The target is a cell wall-binding repeat-containing protein from Citroniella saccharovorans, or possibly one domain of it. The binder is a 122-residue nanobody, numbered sequentially along its chain.

Target sequence: MAGEDRFETAVKIAKEKFAGRESIFLANGHVFADALVISPVAGLLDMPILLTNADTAPKSLTEYIEEENIKAITAVGGQRMVSDKVLEELTK

Starting nanobody: QVQLVESGGGLVQAGASLRLSCAASGSIYYGEFSRMGWYRQAPGKQRELVAAIRLRDDSTNYADSVKGRFTISRDRAKNMVYLQMNSLKPEDTAVYYCNFREILGRTLEISWGQGTQVTVSS

Here is the predicted structure of the unmutated complex.
Amino acid sequence: MAGEDRFETAVKIAKEKFAGRESIFLANGHVFADALVISPVAGLLDMPILLTNADTAPKSLTEYIEEENIKAITAVGGQRMVSDKVLEELTK
Amino acid sequence: QVQLVESGGGLVQAGASLRLSCAASGSIYYGEFSRMGWYRQAPGKQRELVAAIRLRDDSTNYADSVKGRFTISRDRAKNMVYLQMNSLKPEDTAVYYCNFREILGRTLEISWGQGTQVTVSS
Repeated sequence: MAGEDRFETAVKIAKEKFAGRESIFLANGHVFADALVISPVAGLLDMPILLTNADTAPKSLTEYIEEENIKAITAVGGQRMVSDKVLEELTK
Repeated sequence: QVQLVESGGGLVQAGASLRLSCAASGSIYYGEFSRMGWYRQAPGKQRELVAAIRLRDDSTNYADSVKGRFTISRDRAKNMVYLQMNSLKPEDTAVYYCNFREILGRTLEISWGQGTQVTVSS
């Protein structure tokens, strides 16, 4: 997977494989990165999985959301994996 | 889902004023983090935040490039959000989009309008 980090790699995959999708899952990049970036679950649900830190959204994610006109972002896992602070940050 | 319709764009001379309006309809949730805003996108540039208003307390946030010239406000009864744009510059030329964001459980929902063109000639 190309990209300088796992967050950028997930964005690249989302743009290449899921162009035009309006809904995404958001998962912890340090726990789910190897399994979910290429996961059959993403293909089955027809929704890209983007990655984040537990408490803060990476810049590549924020840019992707704006560029692709995303309408729904659902955090996967509990607060330890993706805290509500990430969703709150994305409302700013 | 919230539906947003912008109006008020047009062609004006530098130094003029315009007022953009955004009508919101549909299932509108007023939670702690619900927020409306205006974004703009100039040709060849990324869409950028211009102004936002948090619906719980009407607190506002502005891009540095528009502070002192633009004012966001809303009419709660009519579900309208406005952007008063004064002292317009050619650099303000862009498509302006109304935006609504709200958090419902573990999902952030984002609504965008179709956009309204603002063109400022020198």

The site comprised a target strand (Ala72 to Ala75), nearby loops, and helices bearing Glu66 and the stretch from Asp84 to Thr91. The starting design, which served as the first lead, met it mainly through CDR3. Every structure and binding effect described here was computed, not measured.

## Variant 1

The binder's Arg54 was swapped to Gln, Arg101 to Leu and Leu108 to Tyr. Arg54 had no stable contact, but Arg101 formed a salt bridge with target Glu66, hydrogen-bonded to the Leu90 backbone and packed against Thr91. Leu108 paired backbones with target Ile73 and packed against Ile73 and Leu90.

The predicted verdict on binding was strongly unfavorable, and no reliable pose emerged. Lost charge at 101 or crowding at 108 may have been responsible.

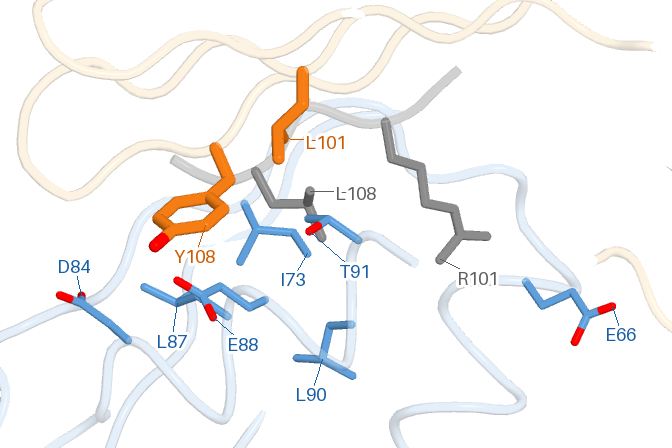
Leu108 to Tyr and Arg101 to Leu near target Glu66, Ile73 and Leu90, with old side chains gray, new ones orange and target residues blue. Each close-up shows one of several predicted models, with close polar atoms joined by dashes; only those that persist from model to model count as bonds in the text.

## Variant 2

The swaps were Phe33 to Asn, Thr107 to Tyr and Ile110 to Asp. Phe33 rested on target Glu88, Thr107 hydrogen-bonded to Thr74, and Ile110 lay against Lys71, pairing backbones with it.

Predicted binding moved sharply downward, leaving no dependable pose. Polar replacements at 33 and 110 probably gave up useful packing.

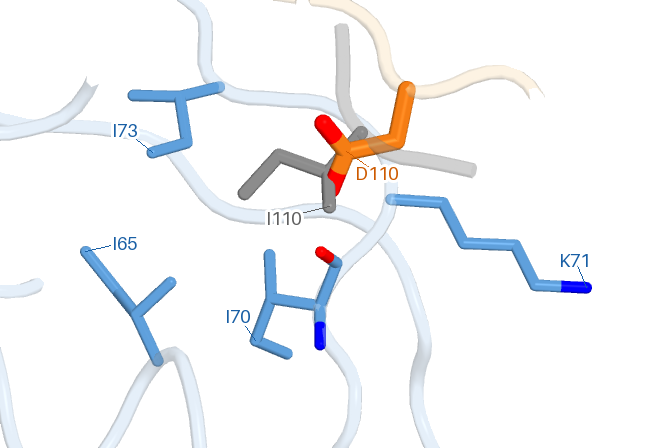
Ile110 to Asp near target Ile65, Lys71 and Ile73.

## Variant 3

Arg101 became Tyr, Thr107 became Val and Leu108 became Ser. The originals contacted target Glu66, Thr74 and Ile73, respectively.

Bearing these swaps, the nanobody was predicted to bind far less strongly and could not be placed with confidence. Tyrosine lacks the charge to pair with Glu66, and valine the hydroxyl to bond with Thr74, so either could have contributed.

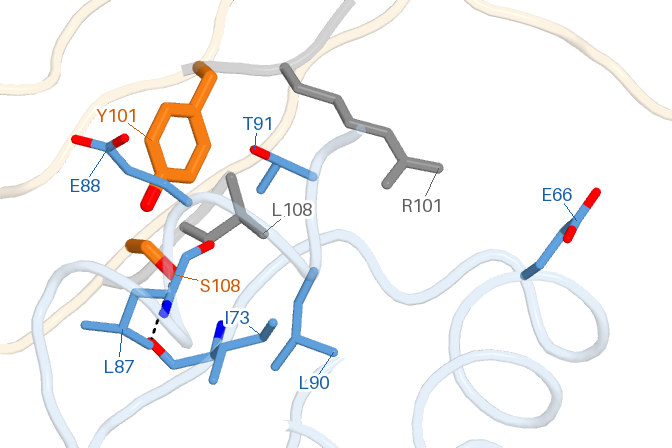
Leu108 to Ser and Arg101 to Tyr near target Glu66, Ile73 and Leu90.

## Variant 4

This variant combined Arg35 to Tyr, Arg101 to Ile and Arg106 to Thr. Arg35, like Arg101, lay against target Thr91. Arg106 paired backbones with Ala75, hydrogen-bonded to the backbones of Gly77, Gly78 and Val82, and formed a salt bridge with Asp84.

The modelled outcome was a large loss, with no credible pose. Removing these arginines plausibly cost both reach and attraction to the acidic site.

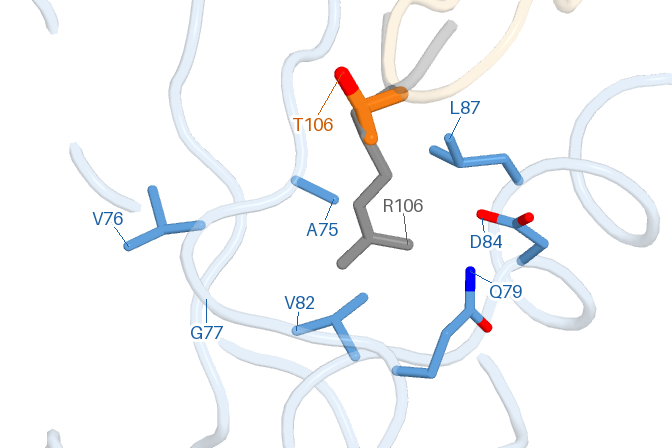
Arg106 to Thr near target Gly77, Val82 and Asp84, with the variant laid onto the earlier design's pose.

## Variant 5

Arg35 was swapped to Glu, Arg106 to Met and Leu108 to Ile. Their target contacts included Thr91, Asp84 and Ile73, respectively.

Carrying these swaps, the nanobody was severely impaired in predicted binding and found no settled pose. Methionine is long but lacks arginine's charge and hydrogen-bond donors, a likely contributor.

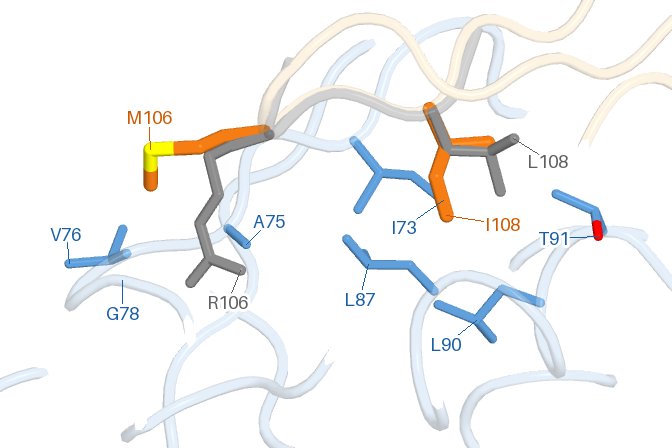
Arg106 to Met and Leu108 to Ile near target Ile73, Ala75 and Gly78.

## Variant 6

The swaps were Ile103 to His and Glu109 to Met. Ile103 packed against target Leu87, Glu88 and Thr91, while Glu109 only grazed Lys71.

The computed verdict was unfavorable. His103 retained only Leu87. Met109 met Ala72, and the binder's Arg106 and Leu108 gained packing against Ala75 and Thr91, but these gains apparently did not offset the poorer fit on the helix.

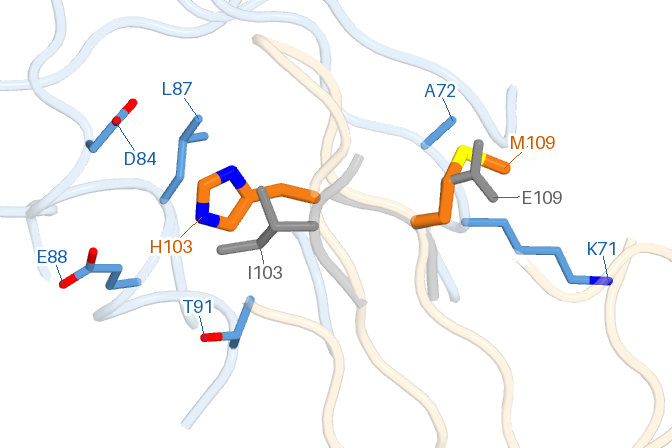
Ile103 to His and Glu109 to Met near target Ala72, Leu87 and Thr91.

## Variant 7

Ile103, on the target helix, became Asn, and Ile110, against target Lys71, became Leu.

Predicted binding fell steeply, and no trustworthy pose remained. Polar asparagine probably suited the Leu87 surface poorly, although losing the strand-favoring isoleucine at 110 may also have mattered.

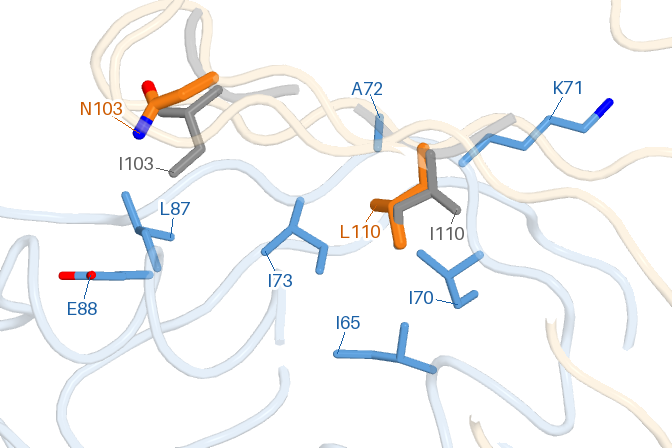
Ile110 to Leu and Ile103 to Asn near target Lys71, Ile73 and Leu87.

## Variant 8

This variant combined Phe33 to Tyr, Asp57 to Ala and Glu102 to Arg. Only Phe33 had a stable contact, with target Glu88.

With these swaps the nanobody was expected to bind more strongly, and it became the current lead. Tyr33 kept the packing and added a hydrogen bond to Glu88. Ala57 and Arg102 made no lasting contact, but their shift toward positive charge may have suited the acidic site. No swap could be credited alone.

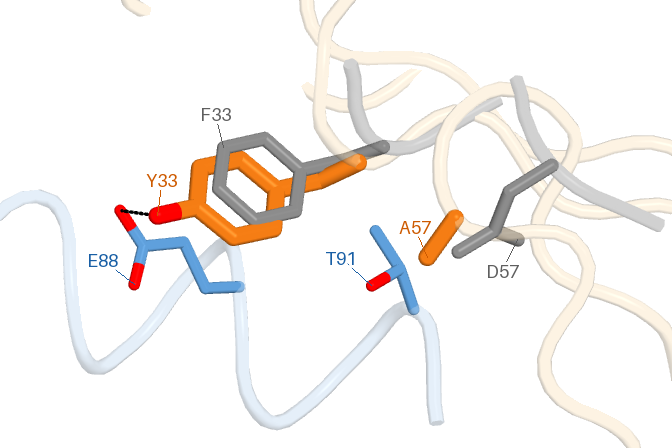
Phe33 to Tyr and Asp57 to Ala, with target Glu88 and Thr91.

## Variant 9

Glu32, which had no stable contact, was swapped to Lys. Leu108, against target Ile73 and Leu90, was swapped to Thr.

The modelled outcome was an improvement, and both swaps were carried forward. Thr108 preserved the backbone pairing and packing while adding a hydrogen bond to the Leu87 backbone. Lys32 brushed Asp84, and the binder's Arg54 and Thr107 gained a hydrogen bond to Thr91 and packing against Ala72, respectively. Threonine's combination of methyl and hydroxyl groups may suit this spot, though the charge reversal at 32 could also have helped.

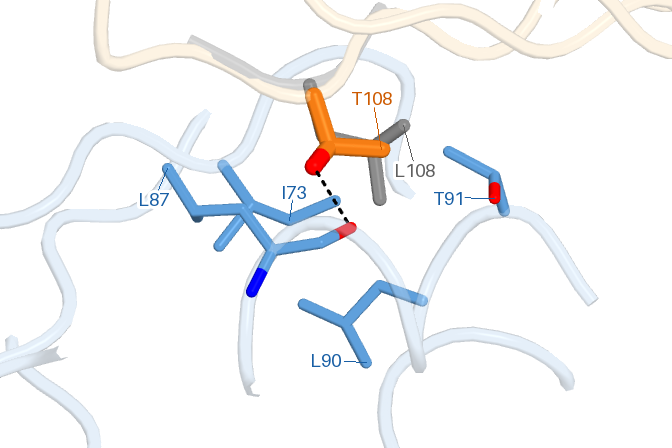
Leu108 to Thr near target Ile73, Leu87 and Leu90.

## Variant 10

The swaps were Tyr33 to Leu, Arg101 to Glu and Ile110 to Gly. In the current lead, Tyr33 packed against target Glu88 and Thr91, Arg101 paired with Glu66, and Ile110 bonded to the Lys71 backbone while resting on Ile73.

Relative to the current lead, predicted binding was greatly impaired, with no reliable pose. Glu101 would be expected to repel Glu66, and glycine offers no side chain for packing.

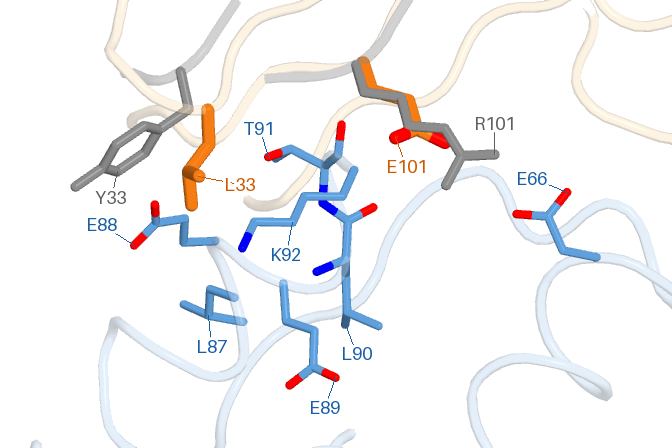
Tyr33 to Leu and Arg101 to Glu near target Glu66, Glu88 and Thr91, with the variant laid onto the earlier design's pose.

## Variant 11

Arg101 became Gly, Arg102 became Phe and Ile103 became Ser. Arg102 only skimmed target Thr91, whereas its neighbors held Glu66 and the helix around Leu87.

The predicted verdict was strongly unfavorable, and the placement was uncertain. Small residues at 101 and 103 probably left the helix largely uncovered.

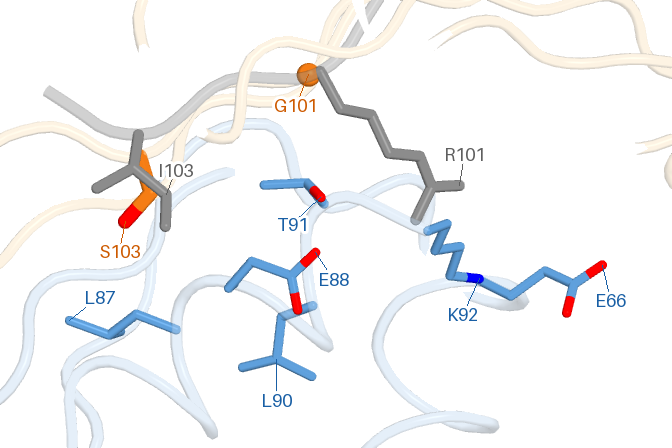
Ile103 to Ser and Arg101 to Gly near target Glu66, Leu87 and Thr91.

## Variant 12

Arg101 was swapped to Tyr and Ile103 to Ala. Both originals packed against target Thr91.

Computed binding again moved sharply downward, without a dependable pose. A bulky residue at 101 apparently could not compensate for the missing charge and the smaller side chain at 103.

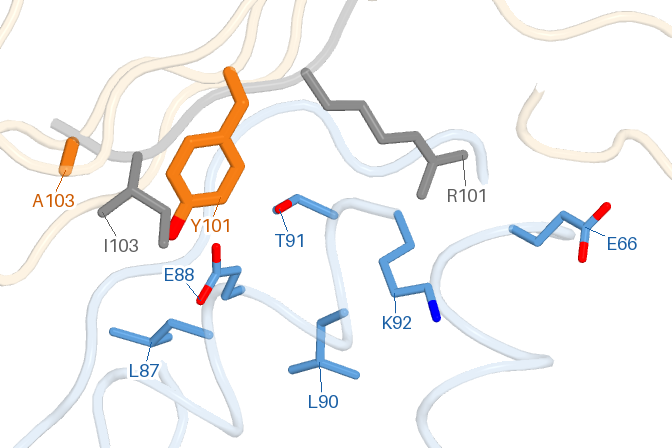
Arg101 to Tyr and Ile103 to Ala near target Glu66, Leu87 and Thr91.

## Variant 13

This variant combined Tyr33 to Phe, Arg106 to Met and Thr107 to Ser. Tyr33 lay on the target helix, Arg106 spanned Ala75 to Asp84, and Thr107 touched Ala72 and Thr74.

The nanobody was predicted to bind far less strongly, in a different pose. Phe33 had no stable contact, and Ser107 only grazed Thr74 to Val76. Met106 paired backbones with Gly77 and Gly78 and packed against Gly77. Losing the Asp84 salt bridge may have let the loop slip.

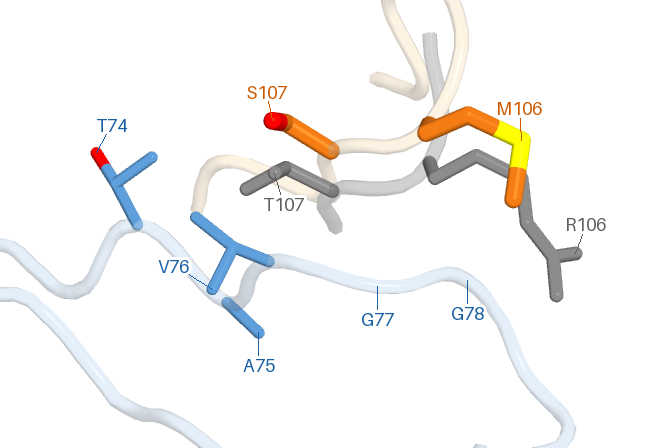
Arg106 to Met and Thr107 to Ser near target Thr74 to Gly78, with the old binder laid onto the new pose.

## Variant 14

The swaps were Tyr30 to Gly, Asp58 to Gly and Leu104 to Ile. None of the originals touched the target consistently.

The predicted outcome was an improvement, and this variant became the current lead. The new residues made no stable contacts either, so contacts did not explain the gain.

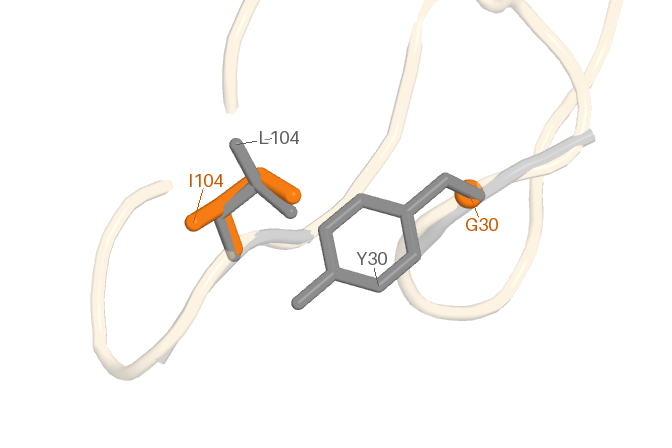
Tyr30 to Gly and Leu104 to Ile, with no target residue close enough to be drawn.

## Variant 15

Tyr33, against target Glu88 and Thr91, became Asn. Arg102, at the edge of Thr91, became Leu.

Carrying these swaps, the nanobody was greatly impaired in modelled binding. Neither new residue held a contact. The binder's Arg101 lost its Glu66 salt bridge, and Arg35 and Arg54 lost their hydrogen bonds to Thr91. Instead, Arg54 and Arg101 bonded to Glu88, and Tyr39 to the Thr91 backbone, suggesting that the ring at 33 or the arginine at 102 had steadied the interface.

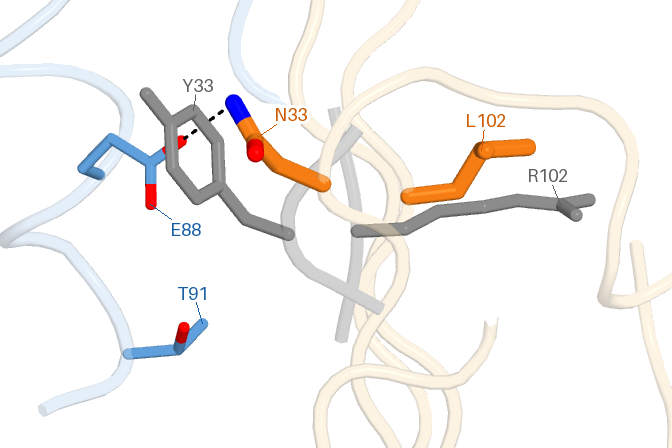
Tyr33 to Asn and Arg102 to Leu, with target Glu88 and Thr91.

## Variant 16

Tyr33, on the target helix, and Arg35, hydrogen-bonded to the target's Thr91 backbone, were both swapped to Leu.

The predicted verdict was unfavorable. Leu33 touched only Glu88, and Leu35 packed against Lys92. Hydrophobic contact alone seemed a poor substitute for the lost hold on Thr91.

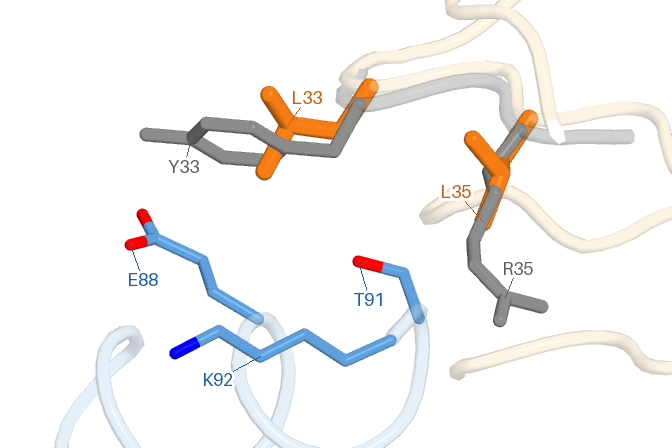
Tyr33 to Leu and Arg35 to Leu near target Glu88, Thr91 and Lys92.

## The final design

The best design was variant 14, which also carried the swaps of variants 8 and 9. Its predicted binding was far better than that of the start, and its interface was modelled with confidence.

Final nanobody: QVQLVESGGGLVQAGASLRLSCAASGSIYGGKYSRMGWYRQAPGKQRELVAAIRLRAGSTNYADSVKGRFTISRDRAKNMVYLQMNSLKPEDTAVYYCNFRRIIGRTTEISWGQGTQVTVSS

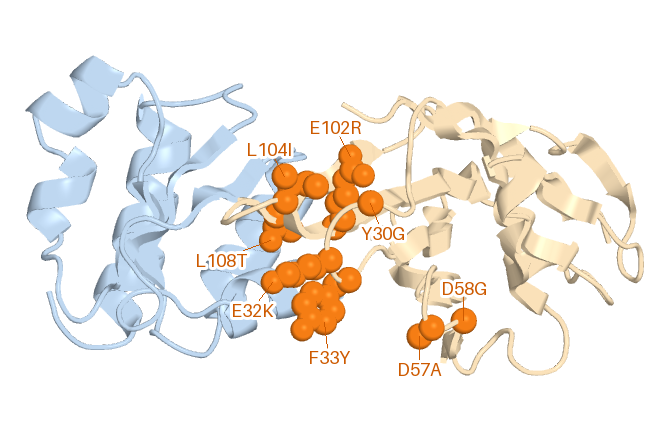
The final complex, with the target pale blue, the binder pale orange and side chains that differ from the start as orange spheres.

## What the target favors

Because swaps always came in groups, individual preferences remain inferences. The predictions favor arginine at binder positions 101 and 106, pairing with target Glu66 and Asp84 and bonding to nearby backbone. They favor a CDR3 that runs along the target strand, with Thr107 bonding to Thr74, compact Thr108 against Ile73 and Leu90, and hydrophobic Ile110 against Lys71 and Ile73.

On the helix, they favor hydrophobic Ile103 over Leu87, an aromatic ring at 33 against Glu88, and hydrogen bonds from Arg35 and Arg54 to Thr91. The binder's framework Arg47 adds bonds to Glu66 and Asn69.

Every improved variant also removed acidic residues from the binder's periphery. The changes to avoid, on these predictions, are neutral or acidic residues at 35, 101 or 106, small or polar ones at 103, and loss of the ring at 33.